The starting design was a 69-residue, three-helix minibinder modelled against a Roadblock/LC7 domain-containing protein from Deinococci.

Target: MLEPSLDLYGETFERVEAVLADLLVKSHGRYALIVDRKGFVLAHQRAVWAPKPPSLDSLATLIASNHSANLAIAQLFGENAFHESVQQGTDVGTYVEELGTEALLVTVFDGSAALGKVKLFTKLAVERIRELLAEERGPAPTLELDQGWSDGAVALMDGLFGKRTQP

Starting binder: SEAERLEEAAQVLLKIASRLAAQGKITPAELADLRRGLQRVIYEADKDVPYYKRELRELYERVLEGIGR

Residues are the binder's unless assigned to the target. Helices 1 and 3 cradled a hydrophobic stretch near the target's C-terminus (W149, L156, M157, L160, F161), while S18 hydrogen-bonded to the backbone of target G10. Helix 2 lay along target F40 to R46, flanked by salt bridges to target K52 and D57. All structures and binding effects here were computed, not measured.

Each round altered the parent sequence, meaning the best design so far.

## Round 1: positions 13 and 20

The L13->A, L20->W variant was predicted to bind far less avidly than the parent sequence. L13 had nestled against target W149 and M157, while L20 only grazed target L145. The variant could not be placed reliably, so lost hydrophobic contact and crowding by tryptophan are only possible explanations.

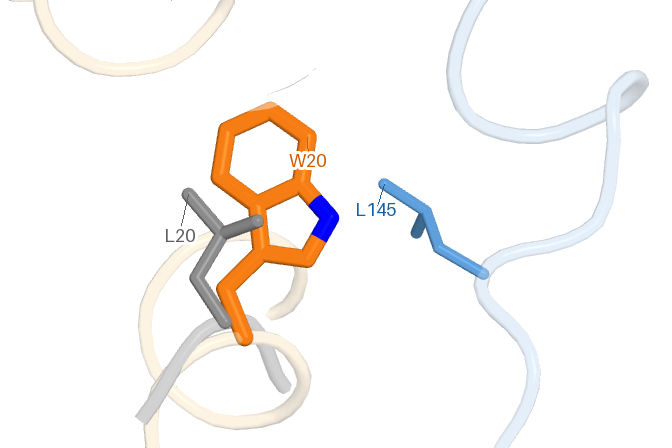
L20->W near target L145, with the old side chain gray, the new one orange and the target blue. The close-ups each come from a single predicted structure, whose polar contacts are dashed; the text follows the consensus of the predictions, so the two can differ.

## Round 2: positions 8, 31 and 37

Relative to the parent sequence, E8->R, L31->W and G37->A greatly strengthened the predicted association, and all were carried forward. L31 had touched target Y9. Tryptophan kept that contact, reached target F13 and hydrogen-bonded to the backbone of target L8, as its broad ring and NH group allow. Nearby, R35 shifted its hydrogen bonding to the backbone of target V41.

Position 8 loosened its contact with target L156 and position 37 stayed off the interface, making W31 the likeliest contributor, though it was not tested alone.

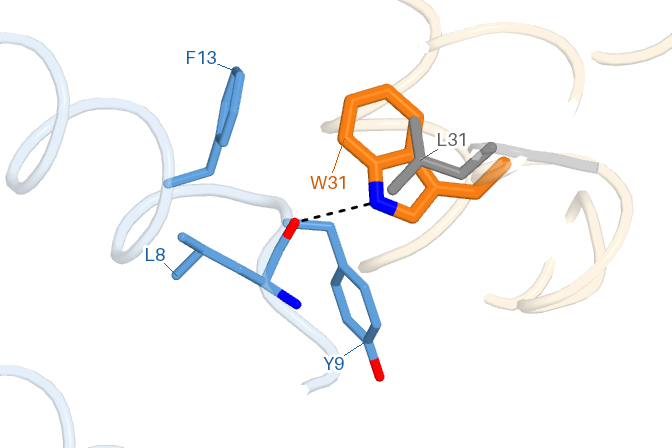
L31->W with target L8, Y9 and F13.

## Round 3: positions 7, 14 and 18

The takeaway for E7->D, L14->F and S18->F was that predicted binding deteriorated sharply. E7 had formed a salt bridge with target K52, L14 had touched target F13, and S18 had bonded to target G10. No dependable pose emerged, but phenylalanine may not fit where serine approached the target backbone so closely.

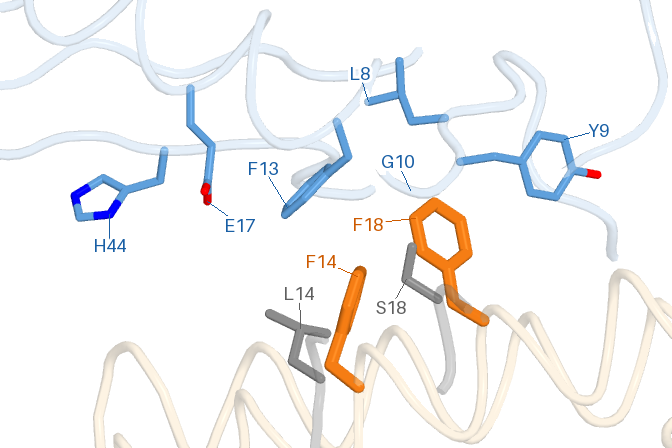
S18->F and L14->F near target Y9, G10 and F13.

## Round 4: positions 7 and 43

With E7->A and Y43->E, modelled binding deteriorated greatly relative to the parent sequence. Alanine gave up the salt bridge to target K52. E43 retained tyrosine's contacts with target H44, P53 and L56 and paired with target R46, but Q39 lost hold of target V41. The new charge pair apparently could not replace the old one, the aromatic ring, or both.

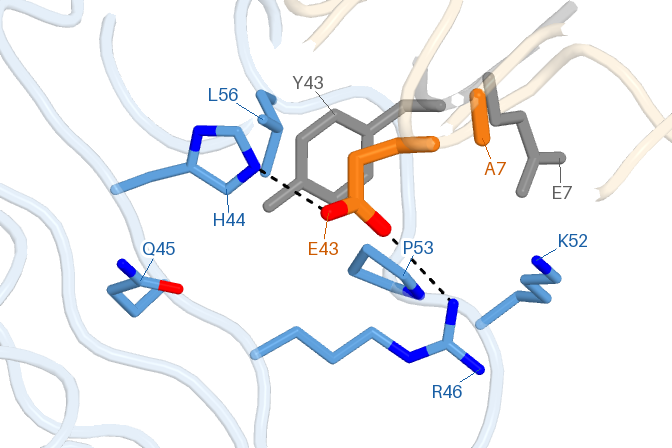
Y43->E and E7->A near target H44, R46 and K52.

## Round 5: positions 33, 46 and 56

The D33->V, D46->E, L56->I form was predicted to grip the target less tightly. Position 33 was peripheral. The longer E46 lost the salt bridge to target K52, suggesting that reach mattered as well as charge. I56 still met target F161, but A9 and L13 lost target M157, perhaps because isoleucine's branching disturbed the hydrophobic cluster.

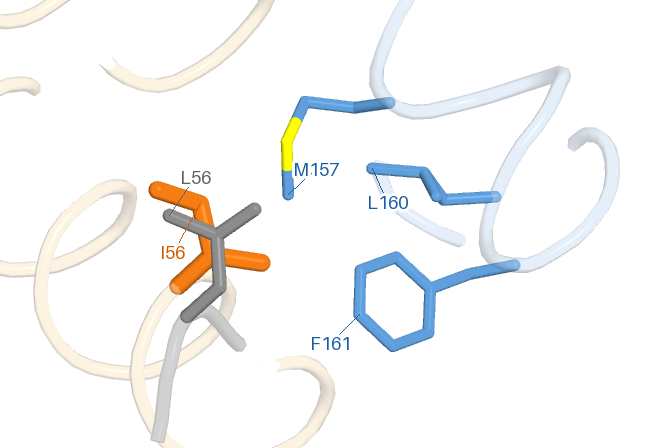
L56->I with target M157, L160 and F161.

## Round 6: positions 31 and 60

The W31->F, Y60->F variant was expected to bind less avidly than the parent sequence. F31, smaller and without a ring NH, kept target Y9 but lost target F13 and the bond to target L8. F60 stayed on target M157 while trading target F161 for A153. Either change could have been responsible.

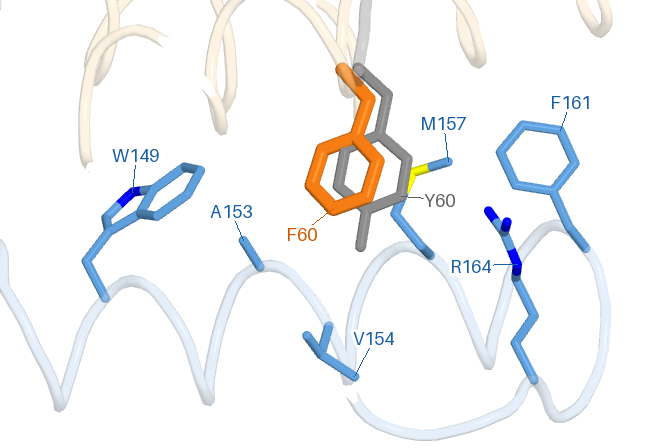
Y60->F near target A153, M157 and F161.

## Round 7: positions 14, 25 and 60

Relative to the parent sequence, L14->N, K25->H and Y60->F greatly weakened the computed association. Polar N14 only brushed the target F13 ring that leucine had covered, and F60 again lost target F161. Position 25 made no lasting contact either way. Thinner hydrophobic packing is a plausible cause, though Q39 and I42 also lost hydrogen bonds to the target.

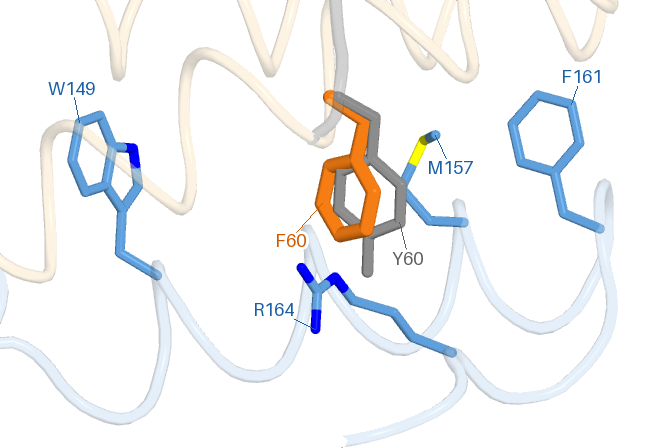
Y60->F with target W149, M157, F161 and R164.

## Round 8: positions 19, 33 and 39

For R19->Y, D33->M and Q39->N, the takeaway was a steep fall in predicted binding. R19 had skimmed target G10, whereas tyrosine lay against target G10, E11 and L143 and hydrogen-bonded to target E14. M33 made no stable contact. The shorter N39 bonded to target H44 instead of the target V41 backbone. That lost anchor, or arginine's lost charge, may have outweighed the added contacts.

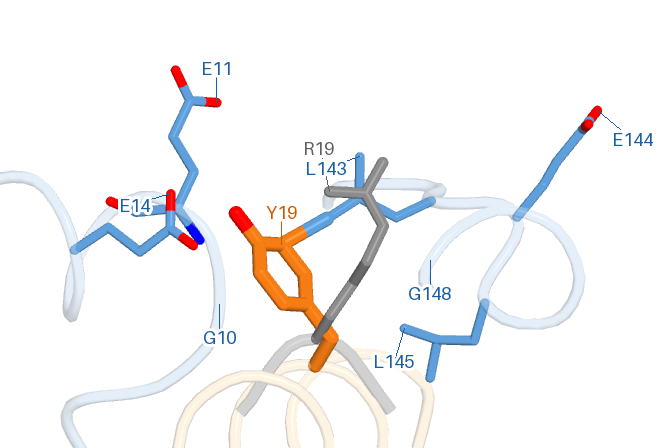
R19->Y near target G10, E11, E14 and L143.

## Round 9: positions 14, 25 and 53

With L14->I, K25->L and K53->A, computed binding fell far below that of the parent sequence. I14 still touched target F13, and position 25 remained off the interface. Alanine largely gave up the contacts K53 had made with target F161 and the backbone of target L160. That is the most visible loss, although the other changes may have contributed.

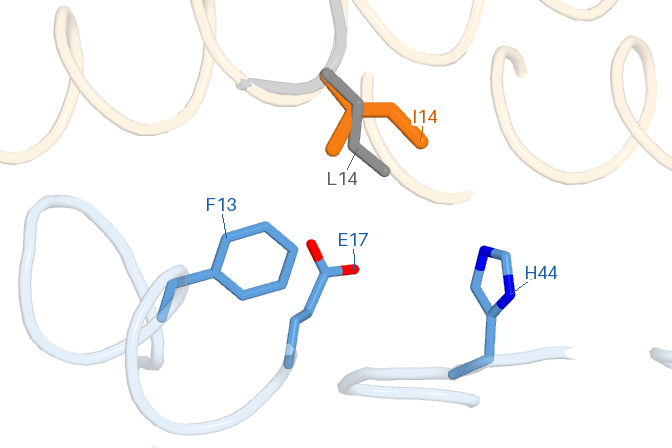
L14->I with target F13, E17 and H44.

## Round 10: positions 36 and 57

The R36->Q, R57->D form was predicted to grip the target more tightly and became the parent sequence. Q36 surrendered a salt bridge to target D57 and only skimmed target F40. The binder's own D57 preserved contact with target F161 and added a salt bridge to target R164. Replacing a like charge with an opposite one there plausibly drove the gain.

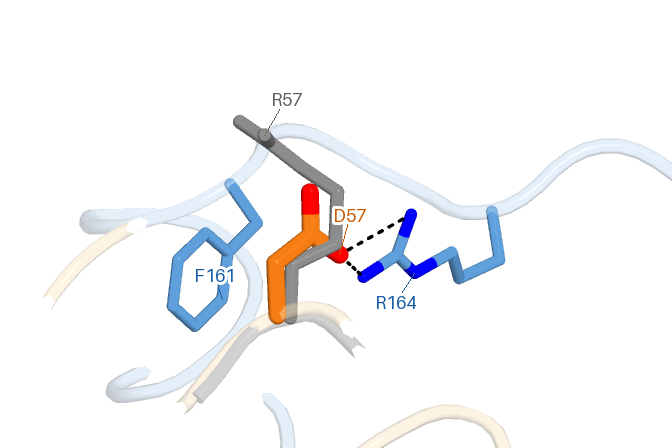
R57->D with target F161 and R164.

## Round 11: positions 16 and 53

The I16->E, K53->R variant was predicted to bind about as well as the parent sequence, and was not kept. Like isoleucine, E16 rested against target W149, but it also accepted a hydrogen bond. R53 exchanged contact with target F161 for a bond to the backbone of target L160, while R19 and L20 lost target L143. Gains and losses may have cancelled.

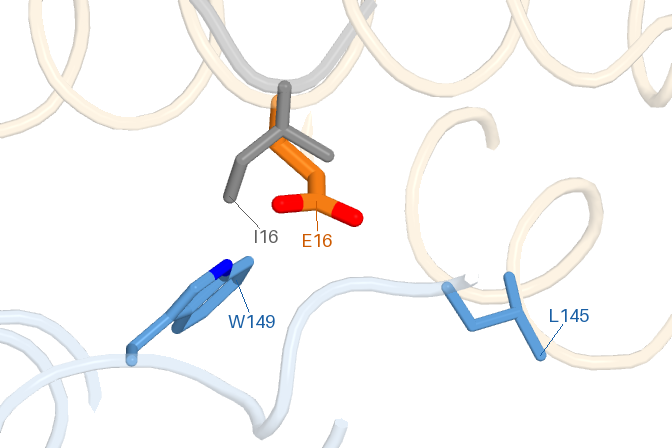
I16->E with target L145 and W149.

## Round 12: positions 20, 35 and 36

Relative to the parent sequence, L20->M, R35->W and Q36->R severely weakened the modelled association. L20 had touched target L143, and R35 had bonded to the backbone of target V41 while lying against target L42. The variant's placement was uncertain. Since earlier designs accommodated R36 and methionine resembles leucine, bulky W35 is the main suspect.

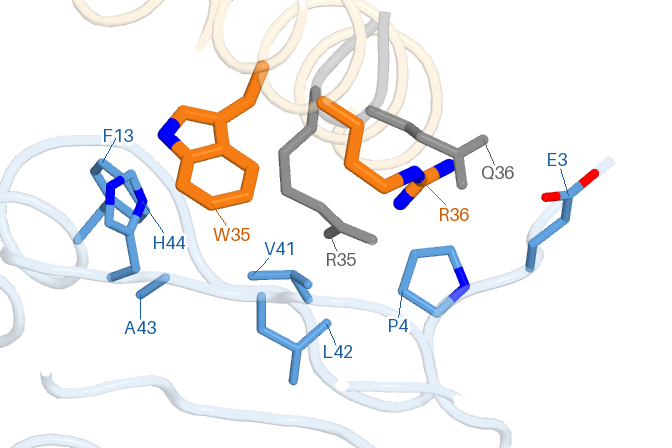
R35->W and Q36->R near target V41, L42 and H44.

## Round 13: positions 16 and 18

The takeaway for I16->F and S18->F was that expected binding deteriorated badly. I16 had met target W149, and S18 had sat against target Y9, G10 and F13. As in round 3, a design containing F18 had no trustworthy pose, which suggests, without proving, that this site needs a small residue.

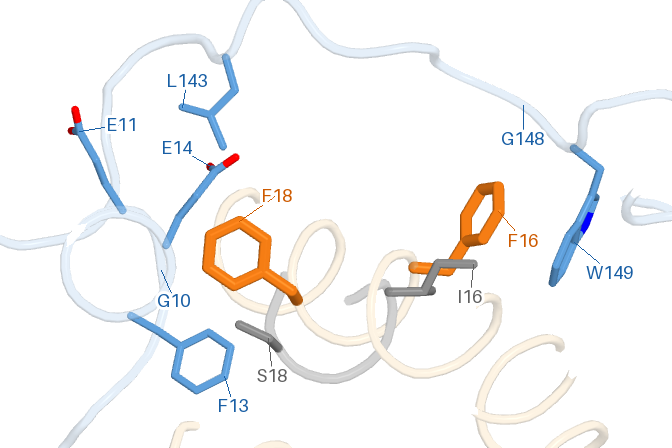
S18->F and I16->F near target G10, F13 and W149.

## Round 14: positions 15, 16 and 28

With K15->R, I16->E and P28->L, predicted binding improved on the parent sequence, and all were kept. R15 stayed against target E14, and E16 again hydrogen-bonded to target W149, which L13 and Y60 also contacted. L28 reached target Y9, where proline had made no lasting contact. Because E16 had appeared in a neutral round, the added cover on target Y9 is an appealing explanation, though unisolated.

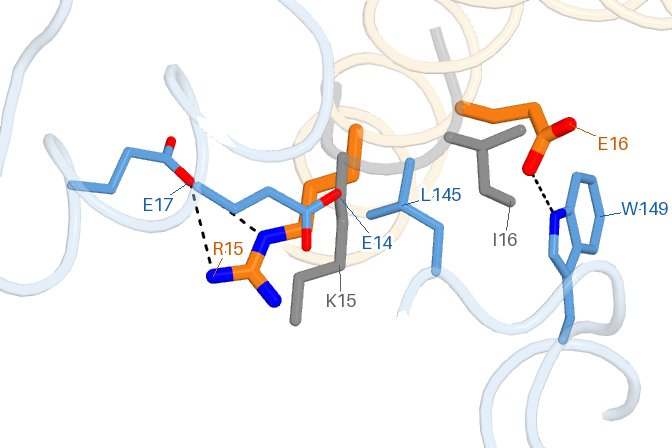
I16->E and K15->R near target E14 and W149.

## Round 15: positions 13, 22 and 43

The L13->F, A22->V, Y43->D form was predicted to grip far less tightly. Its contacts could not be read with confidence. Larger side chains may have crowded target W149 and M157 at position 13 and target Y9 at position 22, while aspartate could hardly span target H44, P53 and L56 as tyrosine had.

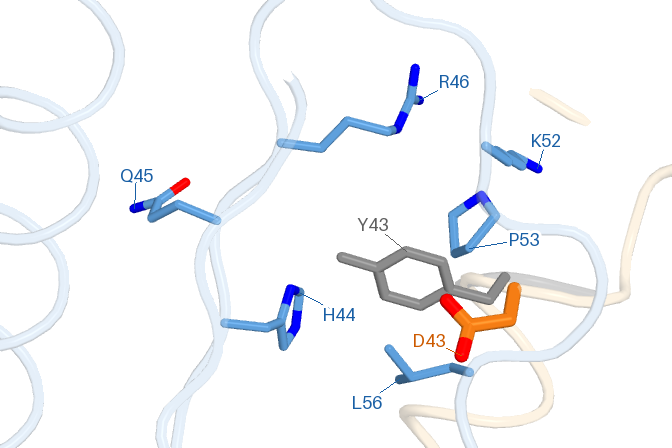
Y43->D laid onto the parent's pose, near target H44, P53 and L56.

## Round 16: positions 2, 15 and 36

The E2->Y, R15->N, Q36->Y variant was expected to bind far less avidly than the parent sequence. E2 had touched target L160, R15 had met target E14, and Q36 had grazed target F40. Removing a positive charge beside target E14 may have hurt, but without a reliable pose the cause remained unclear.

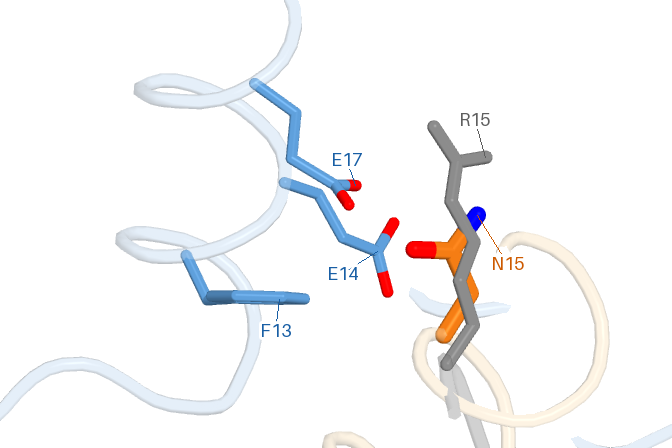
R15->N laid onto the parent's pose, near target F13, E14 and E17.

## The final design

The best design came from round 14 and was predicted to bind far better than the start, with a confidently modelled interface. It carried E8->R, K15->R, I16->E, P28->L, L31->W, R36->Q, G37->A and R57->D.

Final binder: SEAERLERAAQVLLREASRLAAQGKITLAEWADLRQALQRVIYEADKDVPYYKRELDELYERVLEGIGR

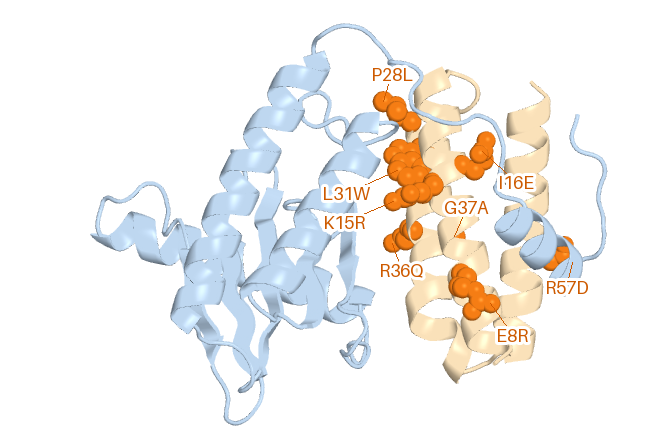
The final complex, with the target pale blue, the binder pale orange and side chains that differ from the start as orange spheres.

Because changes always came in groups, preferences at single positions are inferences. The predictions favor hydrophobic cover for target Y9 and F13 from W31, L14 and L28, with small residues at 18 and 22. They also favor L13, L56, Y60 and a long side chain at 53 against the target's W149 to F161 stretch.

Along the target's strand, the favored set is R35 and Q39 for hydrogen bonds to the backbone, with aromatic Y43 beside them. Charges should complement the target: E7 and D46 for its K52, D57 for its R164, and basic residues at 15 and 19 for its E14. The predictions argue against bulky rings at 18 and 35, against shrinking 13, 31, 39, 43 or 53, and against assuming that a conservative swap or an extra contact is harmless.